# A nanobody at the helical face of a DUF1841 family protein

The target is a DUF1841 family protein from Pseudomonadota, and the binder is a nanobody; both chains are numbered sequentially as shown.

Target sequence: MNKYNPLKATEPEEWLACDESERMALINRFHLDSCADVPEGAENMHATVHLIVENQLAEGFESVSAAISKLVFQGMDRHEAIHAVGAVLSEEMFELYRGSNAQWDQNKYDKRLDKLSAMRWRKGKW

Starting nanobody, the first parent sequence: DVQLQESGGGLVQAGGSLRLSCAASGSTLSIVIMGWWRQAPGKEREFVARILDGRNTNLADSVKGRFTISIDSAENTLALQMNRLKPEDTAVYYCFAFATTQYWGQGTQVTVSS

Structure prediction before any mutation:
């Protein structure tokens, strides 16, 4: 894979054939080329969350693919949809880190993704 | 997918030390969170320590000052240094990682004799 474009679906086998450092480099290149304005010091985490969502899609997580398809059907582009899923992911990941006894709750993540919609995203109610 | 393999468990006298290691391998190794949980016989699995992005650590109150968590990012290897071990630390210790979802190792037995 020579170039990454989040506006288009990736081929799972091609994506997973890249090593992780290459996948990260492809994502970072996209953000530079698109003039993405990421806060200083947040570039790595932004790219990491983006990477995890693409990895979940390539690994066949149906909750993620269904959420992306729904958001795109509702008028978001795929890159914006990845950001919406990534926002939910970021919150669930940080609950995992900050909670003393917290474990990853796949059902909670899946249910939050089910509730995503373009309207809820734009209203900040995701 | 991520596979986790623990090592370093065993039998140790109270007051002694052990170092656990967890090696990660697989196709999606952007591991953001790694850590250790433990389960004693007849008890629920409980949190021991975690590390975010190789830097920010969090330890359970019961092990603070005795245990240290670290990661060797070059080898994707998590370590738990356990000092001043007590019989209460006897448990199966499980490596934990979050990448695309959570992943667990098979566990390694730590037994602390009095």
């Amino acid at each position: 894979m020579n170039k990454y474009n989040p506006l288009k679906a990736t081929e799972p086998e091609e994506w997973l054939a890249c090593d992780e450092s290459e996948r990260m480099a492809l994502i970072n290149r996209f953000h530079l080329d698109s003039c993405a304005d990421v806060p200083e010091g947040a570039e790595n985490m932004h790219a990491t969350v983006h990477l995890i969502v693409e990895n979940q899609l390539a690994e066949g997580f149906e909750s993620v693919s269904a959420a992306i398809s729904k958001l795109v059907f509702q008028g978001m582009d795929r890159h914006e949809a990845i950001h919406a899923v990534g926002a939910v992911l970021s919150e669930e990941m940080f609950e995992l880190y900050r909670g003393s006894n917290a474990q990853w709750d796949q059902n909670k993540y899946d249910k939050r993704l089910d509730k995503l919609s373009a309207m809820r995203w734009r209203k900040g109610k995701w | 997918d991520v596979q986790l393999q623990e090592s370093g468990g065993g039998l140790v006298q109270a007051g002694g030390s052990l170092r656990l290691s967890c090696a990660a391998s697989g196709s999606t190794l952007s591991i953001v969170i790694m850590g250790w949980w433990r389960q004693a016989p007849g008890k629920e699995r409980e949190f021991v320590a975690r590390i975010l992005d190789g830097r920010n650590t969090n330890l359970a109150d019961s092990v603070k000052g005795r245990f240290t968590i670290s990661i060797d990012s070059a080898e994707n290897t998590l370590a738990l240094q356990m000092n001043r071990l007590k019989p209460e630390d006897t448990a199966v210790y499980y490596c934990f990682a979050f990448a695309t979802t959570q992943y667990w190792g098979q566990g390694t037995q730590v037994t602390v004799s009095s």

The structures and the binding outcomes described here are all computed estimates, and only experiment could confirm them.

## The CDR3 aromatics and the CDR1 tip

The F98V variant's engagement with the target likely remains steady. In the parent sequence, F98 of CDR3 lies against target residues L89, M93, L96 and W104. V98 is smaller and keeps only L96 and W104. Its side chain is still hydrophobic, which may be enough to hold this greasy patch. The parent sequence stays as it is.

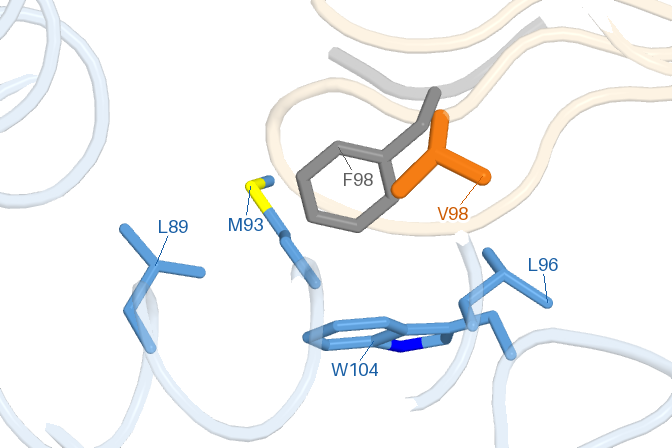
Close-up of F98V in CDR3, with the old side chain in gray, the new one in orange and target residues L89, M93, L96 and W104 in blue. Dashes in these pictures mark polar contacts in a single prediction; some don't hold up in repeat predictions, and the text doesn't count them.

S30H is predicted to make binding weaker. S30, in CDR1, hydrogen-bonds to the target's E20 through both its backbone and its side chain. H30 keeps the backbone bond and rests against E20 and L51, but the side-chain hydrogen bond is gone. The binder's N58 even gains a bond to the backbone of the target's Y97, so the contacts alone do not settle why the prediction falls. S30 is retained.

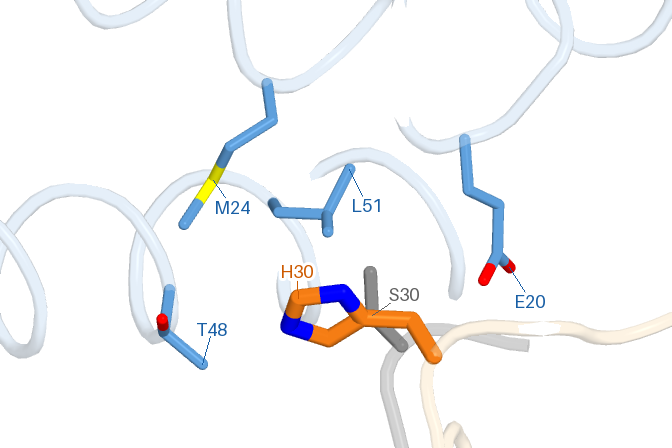
Close-up of S30H in CDR1, with target residues E20, M24, T48 and L51.

## CDR2 and CDR3 around Y97 and F61

Binding to the target under N58H and T101V together is predicted to be severely impaired. N58, in CDR2, only grazes the target's Y97 and R98. T101, in CDR3, does more: it touches F61 and hydrogen-bonds to W104 and Q106. Neither replacement is placed reliably in the model, so no new contacts can be read from it. Valine cannot form the side-chain hydrogen bonds that threonine can, which may contribute, but the two substitutions are not separated. Neither is kept.

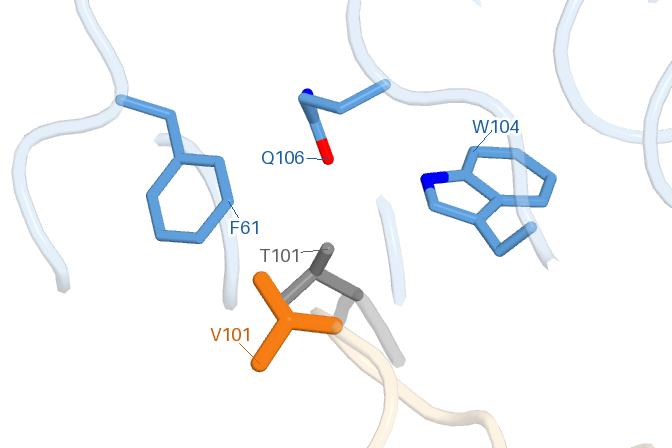
Close-up of T101V in CDR3, with target residues F61, W104 and Q106.

With L29F and T100N, the binder likely ranks below the parent sequence. F29, in CDR1, gains a backbone hydrogen bond to the target's E20 and contacts with E20 and S21, where L29 had made only slight contact with E20. In CDR3, T100 had nestled against N55, Q56, E59 and F61 and hydrogen-bonded to E59; N100 keeps just the backbone bond to Q56. The losses at position 100 may outweigh the gains at 29, though the pair is tested only as a unit. The parent sequence is unchanged.

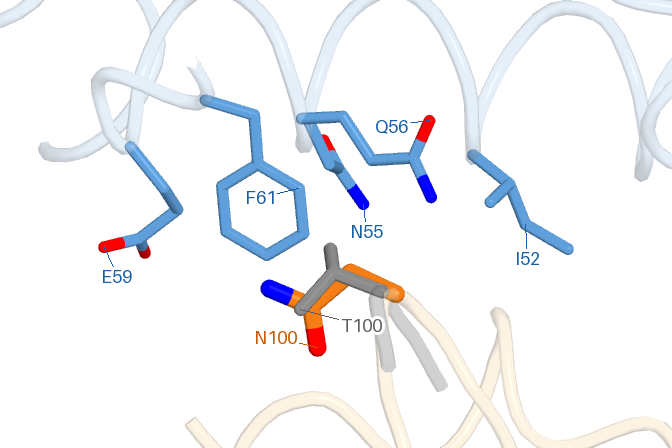
Close-up of T100N in CDR3, with target residues I52, N55, Q56, E59 and F61.

If L52V is engineered into this binder, the target is expected to find it a looser partner. L52, in CDR2, sits against the target's F94 and Y97, two aromatic residues. V52 reaches only Y97. Valine is the smaller side chain and offers less hydrophobic surface, a plausible reason for the decline. Leucine stays.

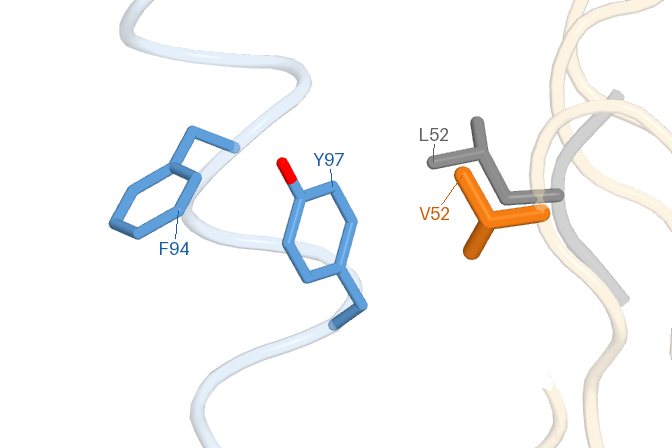
Close-up of L52V in CDR2, with target residues F94 and Y97.

## CDR1 and CDR2 between E20 and Y97

The engagement of the S30R and R50N variant with the target likely intensifies. R30, in CDR1, keeps the backbone hydrogen bond to the target's E20 and lies against E20 and L51, giving up the serine's side-chain bond. In CDR2, R50 had bonded to the backbone of L96, Y97, G99 and S100; N50 keeps only the bond to Y97, along with its contact there. Elsewhere, the binder's L29 meets N55 and its V32 meets T48 and I52. These new hydrophobic contacts from V32 may help, but the gain cannot be assigned to either substitution. Both are carried forward in a new parent sequence.

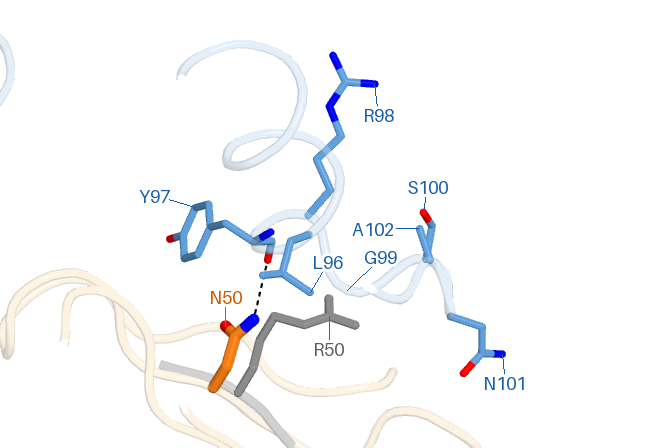
Close-up of R50N in CDR2, with target residues L96, Y97, R98, G99, S100, N101 and A102.

R30Y is predicted to make binding no different. Y30 stays against the target's E20 and L51 and adds T48, but loses the backbone hydrogen bond to E20. The binder's D1 also comes close to E59, a pairing of like charges. Tyrosine is large enough to cover much the same surface as arginine, so the gains and losses may roughly cancel. R30 remains in the parent sequence.

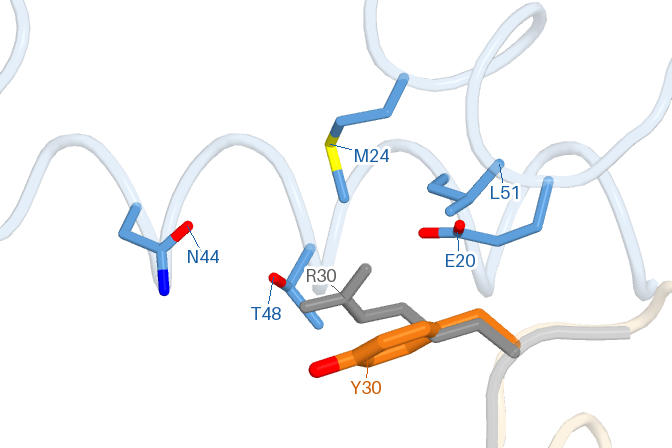
Close-up of R30Y in CDR1, with target residues E20, M24, N44, T48 and L51.

Binding to the target under L29F and R55K is predicted to be preserved. In CDR1, L29 touches the target's N55, while the larger F29 spreads over L16, R23, N55 and E59. In CDR2, R55 has only a marginal contact with N44, and K55 has no lasting one. The broader contact of F29 brings no predicted gain, perhaps because a nonpolar ring does little for the charged residues R23 and E59. The parent sequence keeps L29 and R55.

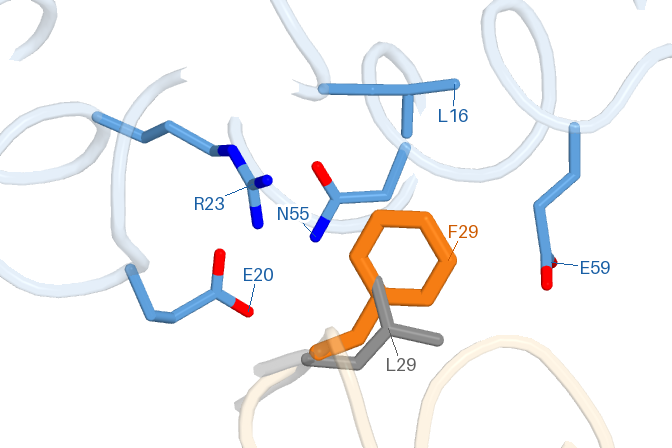
Close-up of L29F in CDR1, with target residues L16, E20, R23, N55 and E59.

With L29N, the binder likely ranks above the parent sequence. Where L29 only touches the target's N55, N29 keeps that contact and hydrogen-bonds to both R23 and E59. A polar side chain probably suits this charged pair better than a hydrophobic one. The neighboring T28 also gains a backbone hydrogen bond to R23, although V32 loses its contact with M93. N29 joins R30 and N50 in the new parent sequence.

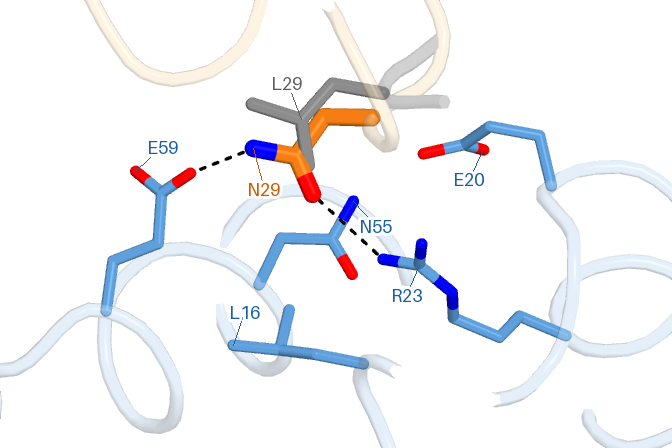
Close-up of L29N in CDR1, with target residues L16, E20, R23, N55 and E59.

## CDR3 and the loops beside it

If F98T is engineered into this binder, the target is expected to find it a much looser partner. F98, in CDR3, packs against the target's M93, L96 and W104, whereas T98 is not reliably placed. Threonine is close to valine in size but carries a polar hydroxyl, so the comparison with the earlier F98V suggests that polarity, more than lost bulk, is the problem here. That comparison spans two different parent sequences, so it remains tentative. F98 stays.

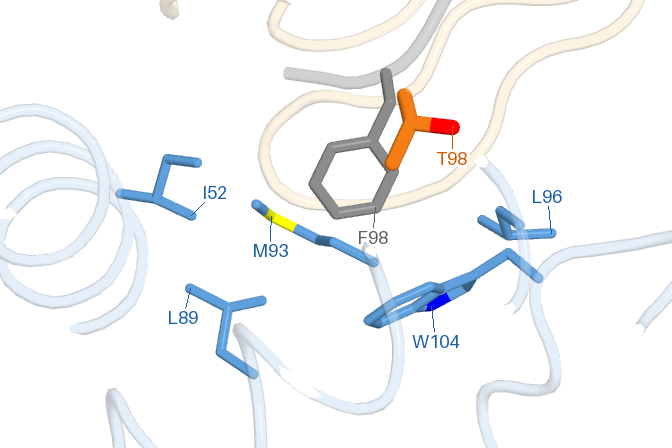
Close-up of F98T in CDR3, with target residues I52, L89, M93, L96 and W104.

The L52I and T100K variant's engagement with the target likely fades sharply. L52, in CDR2, now rests on the target's M45 and Y97. T100, in CDR3, contacts N55, Q56, E59 and F61, with hydrogen bonds to Q56 through its backbone and to E59. Neither new side chain settles into a dependable position. Lysine is much longer than threonine and may not fit the same space, but the separate effect of isoleucine is unknown. The parent sequence is retained.

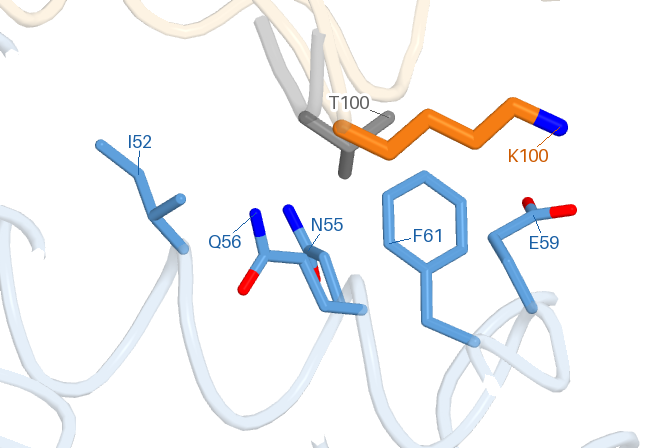
Close-up of T100K in CDR3, with target residues I52, N55, Q56, E59 and F61.

R30Q and F96I together are predicted to make binding far weaker. In CDR1, R30 lies on the target's E20 and L51; Q30 leaves both and hydrogen-bonds to N55 instead. In CDR3, F96 rests on L96, a contact that I96 does not hold. The binder's N29 also loses its links to R23 and N55. Isoleucine lacks the flat aromatic ring of phenylalanine, which may matter at L96, but either change could be responsible. Neither is adopted.

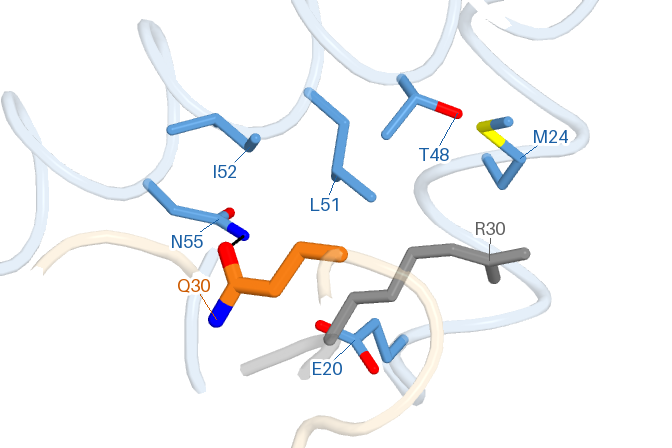
Close-up of R30Q in CDR1, with target residues E20, M24, T48, L51, I52 and N55.

Binding to the target under V32F and T100M is predicted to be badly impaired. F32, in CDR1, touches the same target residues as V32, namely T48 and I52. M100, in CDR3, keeps the neighbors of T100 and the backbone bond to Q56 but loses the hydrogen bond to E59. N29 loses its own bond to E59 as well. Methionine's nonpolar side chain cannot replace threonine's polar link, a likely part of the decline, though the larger F32 may also contribute. V32 and T100 remain.

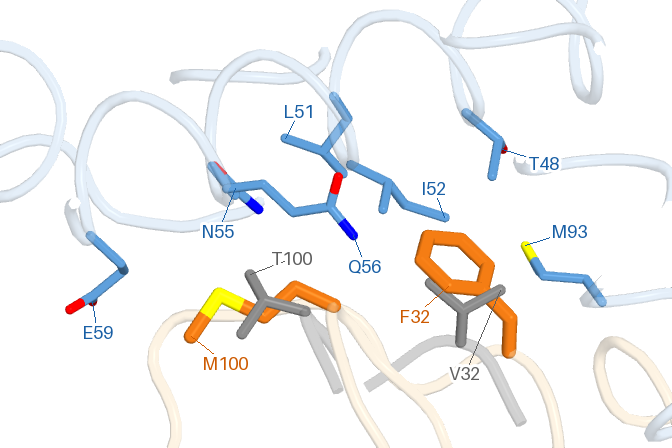
Close-up of V32F and T100M, with target residues T48, L51, I52, N55, Q56, E59 and M93.

With F96W and F98H, the binder likely ranks far below the parent sequence. Both positions are in CDR3: F96 sits on the target's L96, and F98 on M93, L96 and W104. Neither W96 nor H98 has a trustworthy placement. Histidine is more polar than phenylalanine and so may suit this hydrophobic patch poorly; what tryptophan does by itself cannot be told. The parent sequence stands.

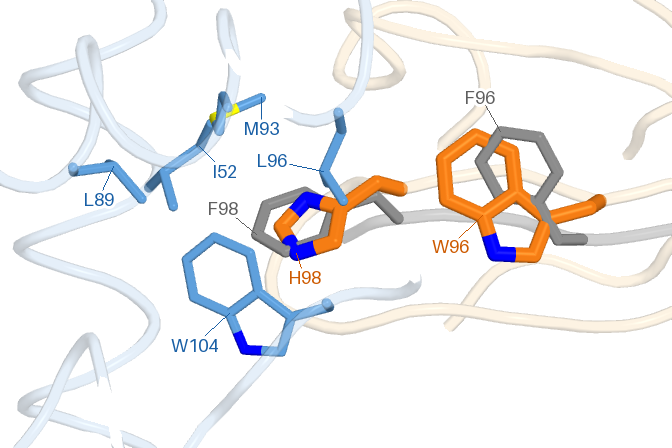
Close-up of F96W and F98H in CDR3, with target residues I52, L89, M93, L96 and W104.

If R30Y and T100Y are engineered into this binder, the target is expected to find it a far looser partner. In CDR1, Y30 holds E20 and L51, adds T48 and has a backbone hydrogen bond to E20. In CDR3, Y100 touches the same target residues as T100 but lacks the hydrogen bond to E59. N29 also loses its contacts with R23 and N55. Since R30Y alone looked neutral in the previous parent sequence, suspicion falls on the much bulkier Y100, without proof. Neither substitution is kept.

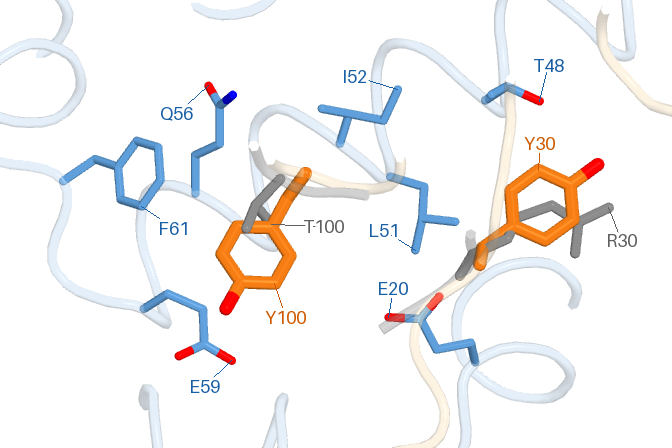
Close-up of R30Y and T100Y, with target residues E20, T48, L51, I52, Q56, E59 and F61.

## The edges of CDR1 and CDR2

The T28Y variant's engagement with the target likely remains steady. T28, in CDR1, meets the target through a backbone hydrogen bond to R23, and Y28 makes the same bond. Because the backbone provides this link, the change of side chain may matter little. T28 stays.

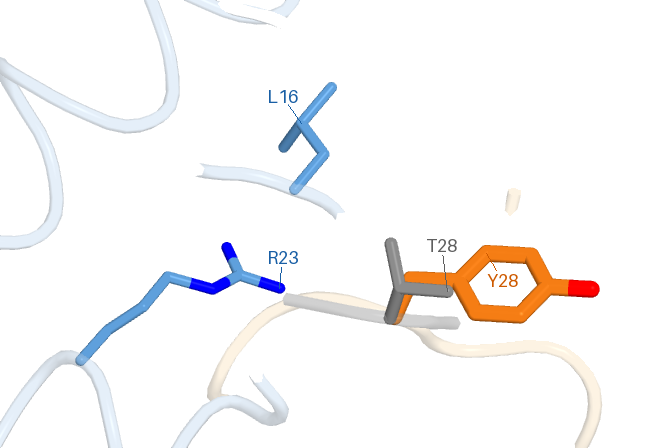
Close-up of T28Y in CDR1, with target residues L16 and R23.

N29T and N56W together are predicted to make binding weaker. In CDR1, T29 keeps the hydrogen bond to the target's E59 but loses the bond to R23 and the contact with N55. In CDR2, W56 makes only faint contact with M45 and Y97, little more than N56 had with Y97. Threonine's shorter side chain may not serve R23 and E59 together, though W56 could also play a part. The parent sequence keeps both asparagines.

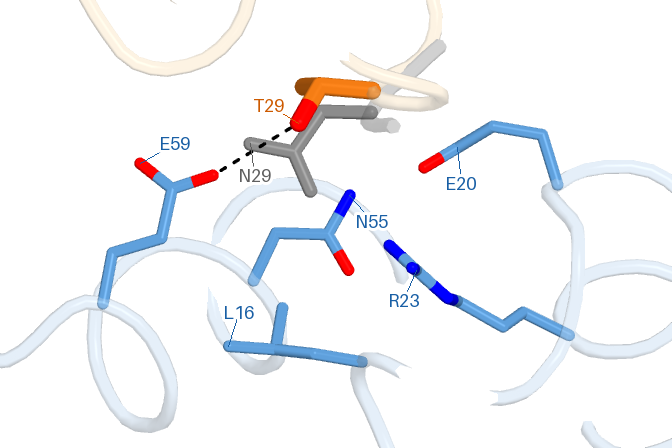
Close-up of N29T in CDR1, with target residues L16, E20, R23, N55 and E59.

Binding to the target under N50R is predicted to be severely impaired. This restores the original CDR2 arginine while leaving R30 and N29 in place. R50 keeps the contact with the target's Y97 and the hydrogen bond to its backbone, just as N50 does, while the binder's I33 loses Y97. The contacts reveal little of the reason; arginine's greater size and charge may simply be harder to accommodate. N50 is retained.

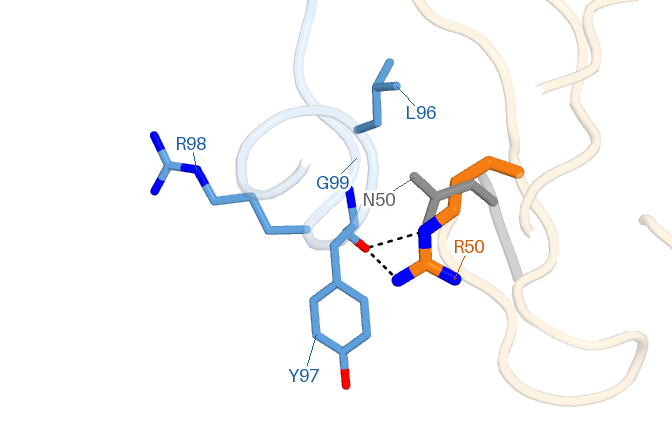
Close-up of N50R in CDR2, with target residues L96, Y97, R98 and G99.

The best design is therefore the parent sequence carrying L29N, S30R and R50N, predicted to bind far better than the starting nanobody.

Final design: DVQLQESGGGLVQAGGSLRLSCAASGSTNRIVIMGWWRQAPGKEREFVANILDGRNTNLADSVKGRFTISIDSAENTLALQMNRLKPEDTAVYYCFAFATTQYWGQGTQVTVSS

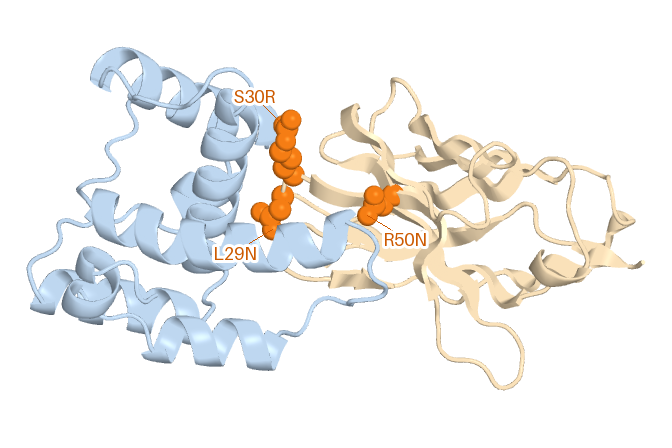
The whole final complex, with the target in pale blue, the binder in pale orange and the side chains of L29N, S30R and R50N as orange spheres.

## What this target wants from a binder

The predictions favor a hydrophobic CDR3 side chain at position 98, facing the target's M93, L96 and W104. Phenylalanine serves well and valine seems tolerable, at least in the starting design, but threonine is strongly disfavored. Phenylalanine at 96 is the safe choice beside L96, although its replacements were only modelled alongside other changes.

Threonine at 100 looks well matched to its site: compact, and able to hydrogen-bond to E59 while touching N55, Q56 and F61. Asparagine, lysine, methionine and tyrosine all appear in weaker variants, each with a second substitution, so the case is consistent rather than proven. Threonine at 101, bonded to W104 and Q106, is also best kept, with the same caution.

In CDR1, position 29 favors asparagine, whose polar side chain can engage both R23 and E59. Leucine is predicted to be weaker, phenylalanine gives no gain, and threonine does worse in company with another change. Position 30 accepts arginine or tyrosine near E20 and L51, while histidine is disfavored in the starting design. Position 28 appears tolerant because its link to R23 comes from the backbone.

In CDR2, the predictions favor asparagine at 50, beside Y97, and speak strongly against returning to arginine once the CDR1 changes are present. Leucine at 52 suits the hydrophobic surface around Y97 better than the smaller valine. The broader lesson is to match each side chain's size and polarity to its neighbors: more contact, as with phenylalanine at 29, does not by itself promise stronger predicted binding.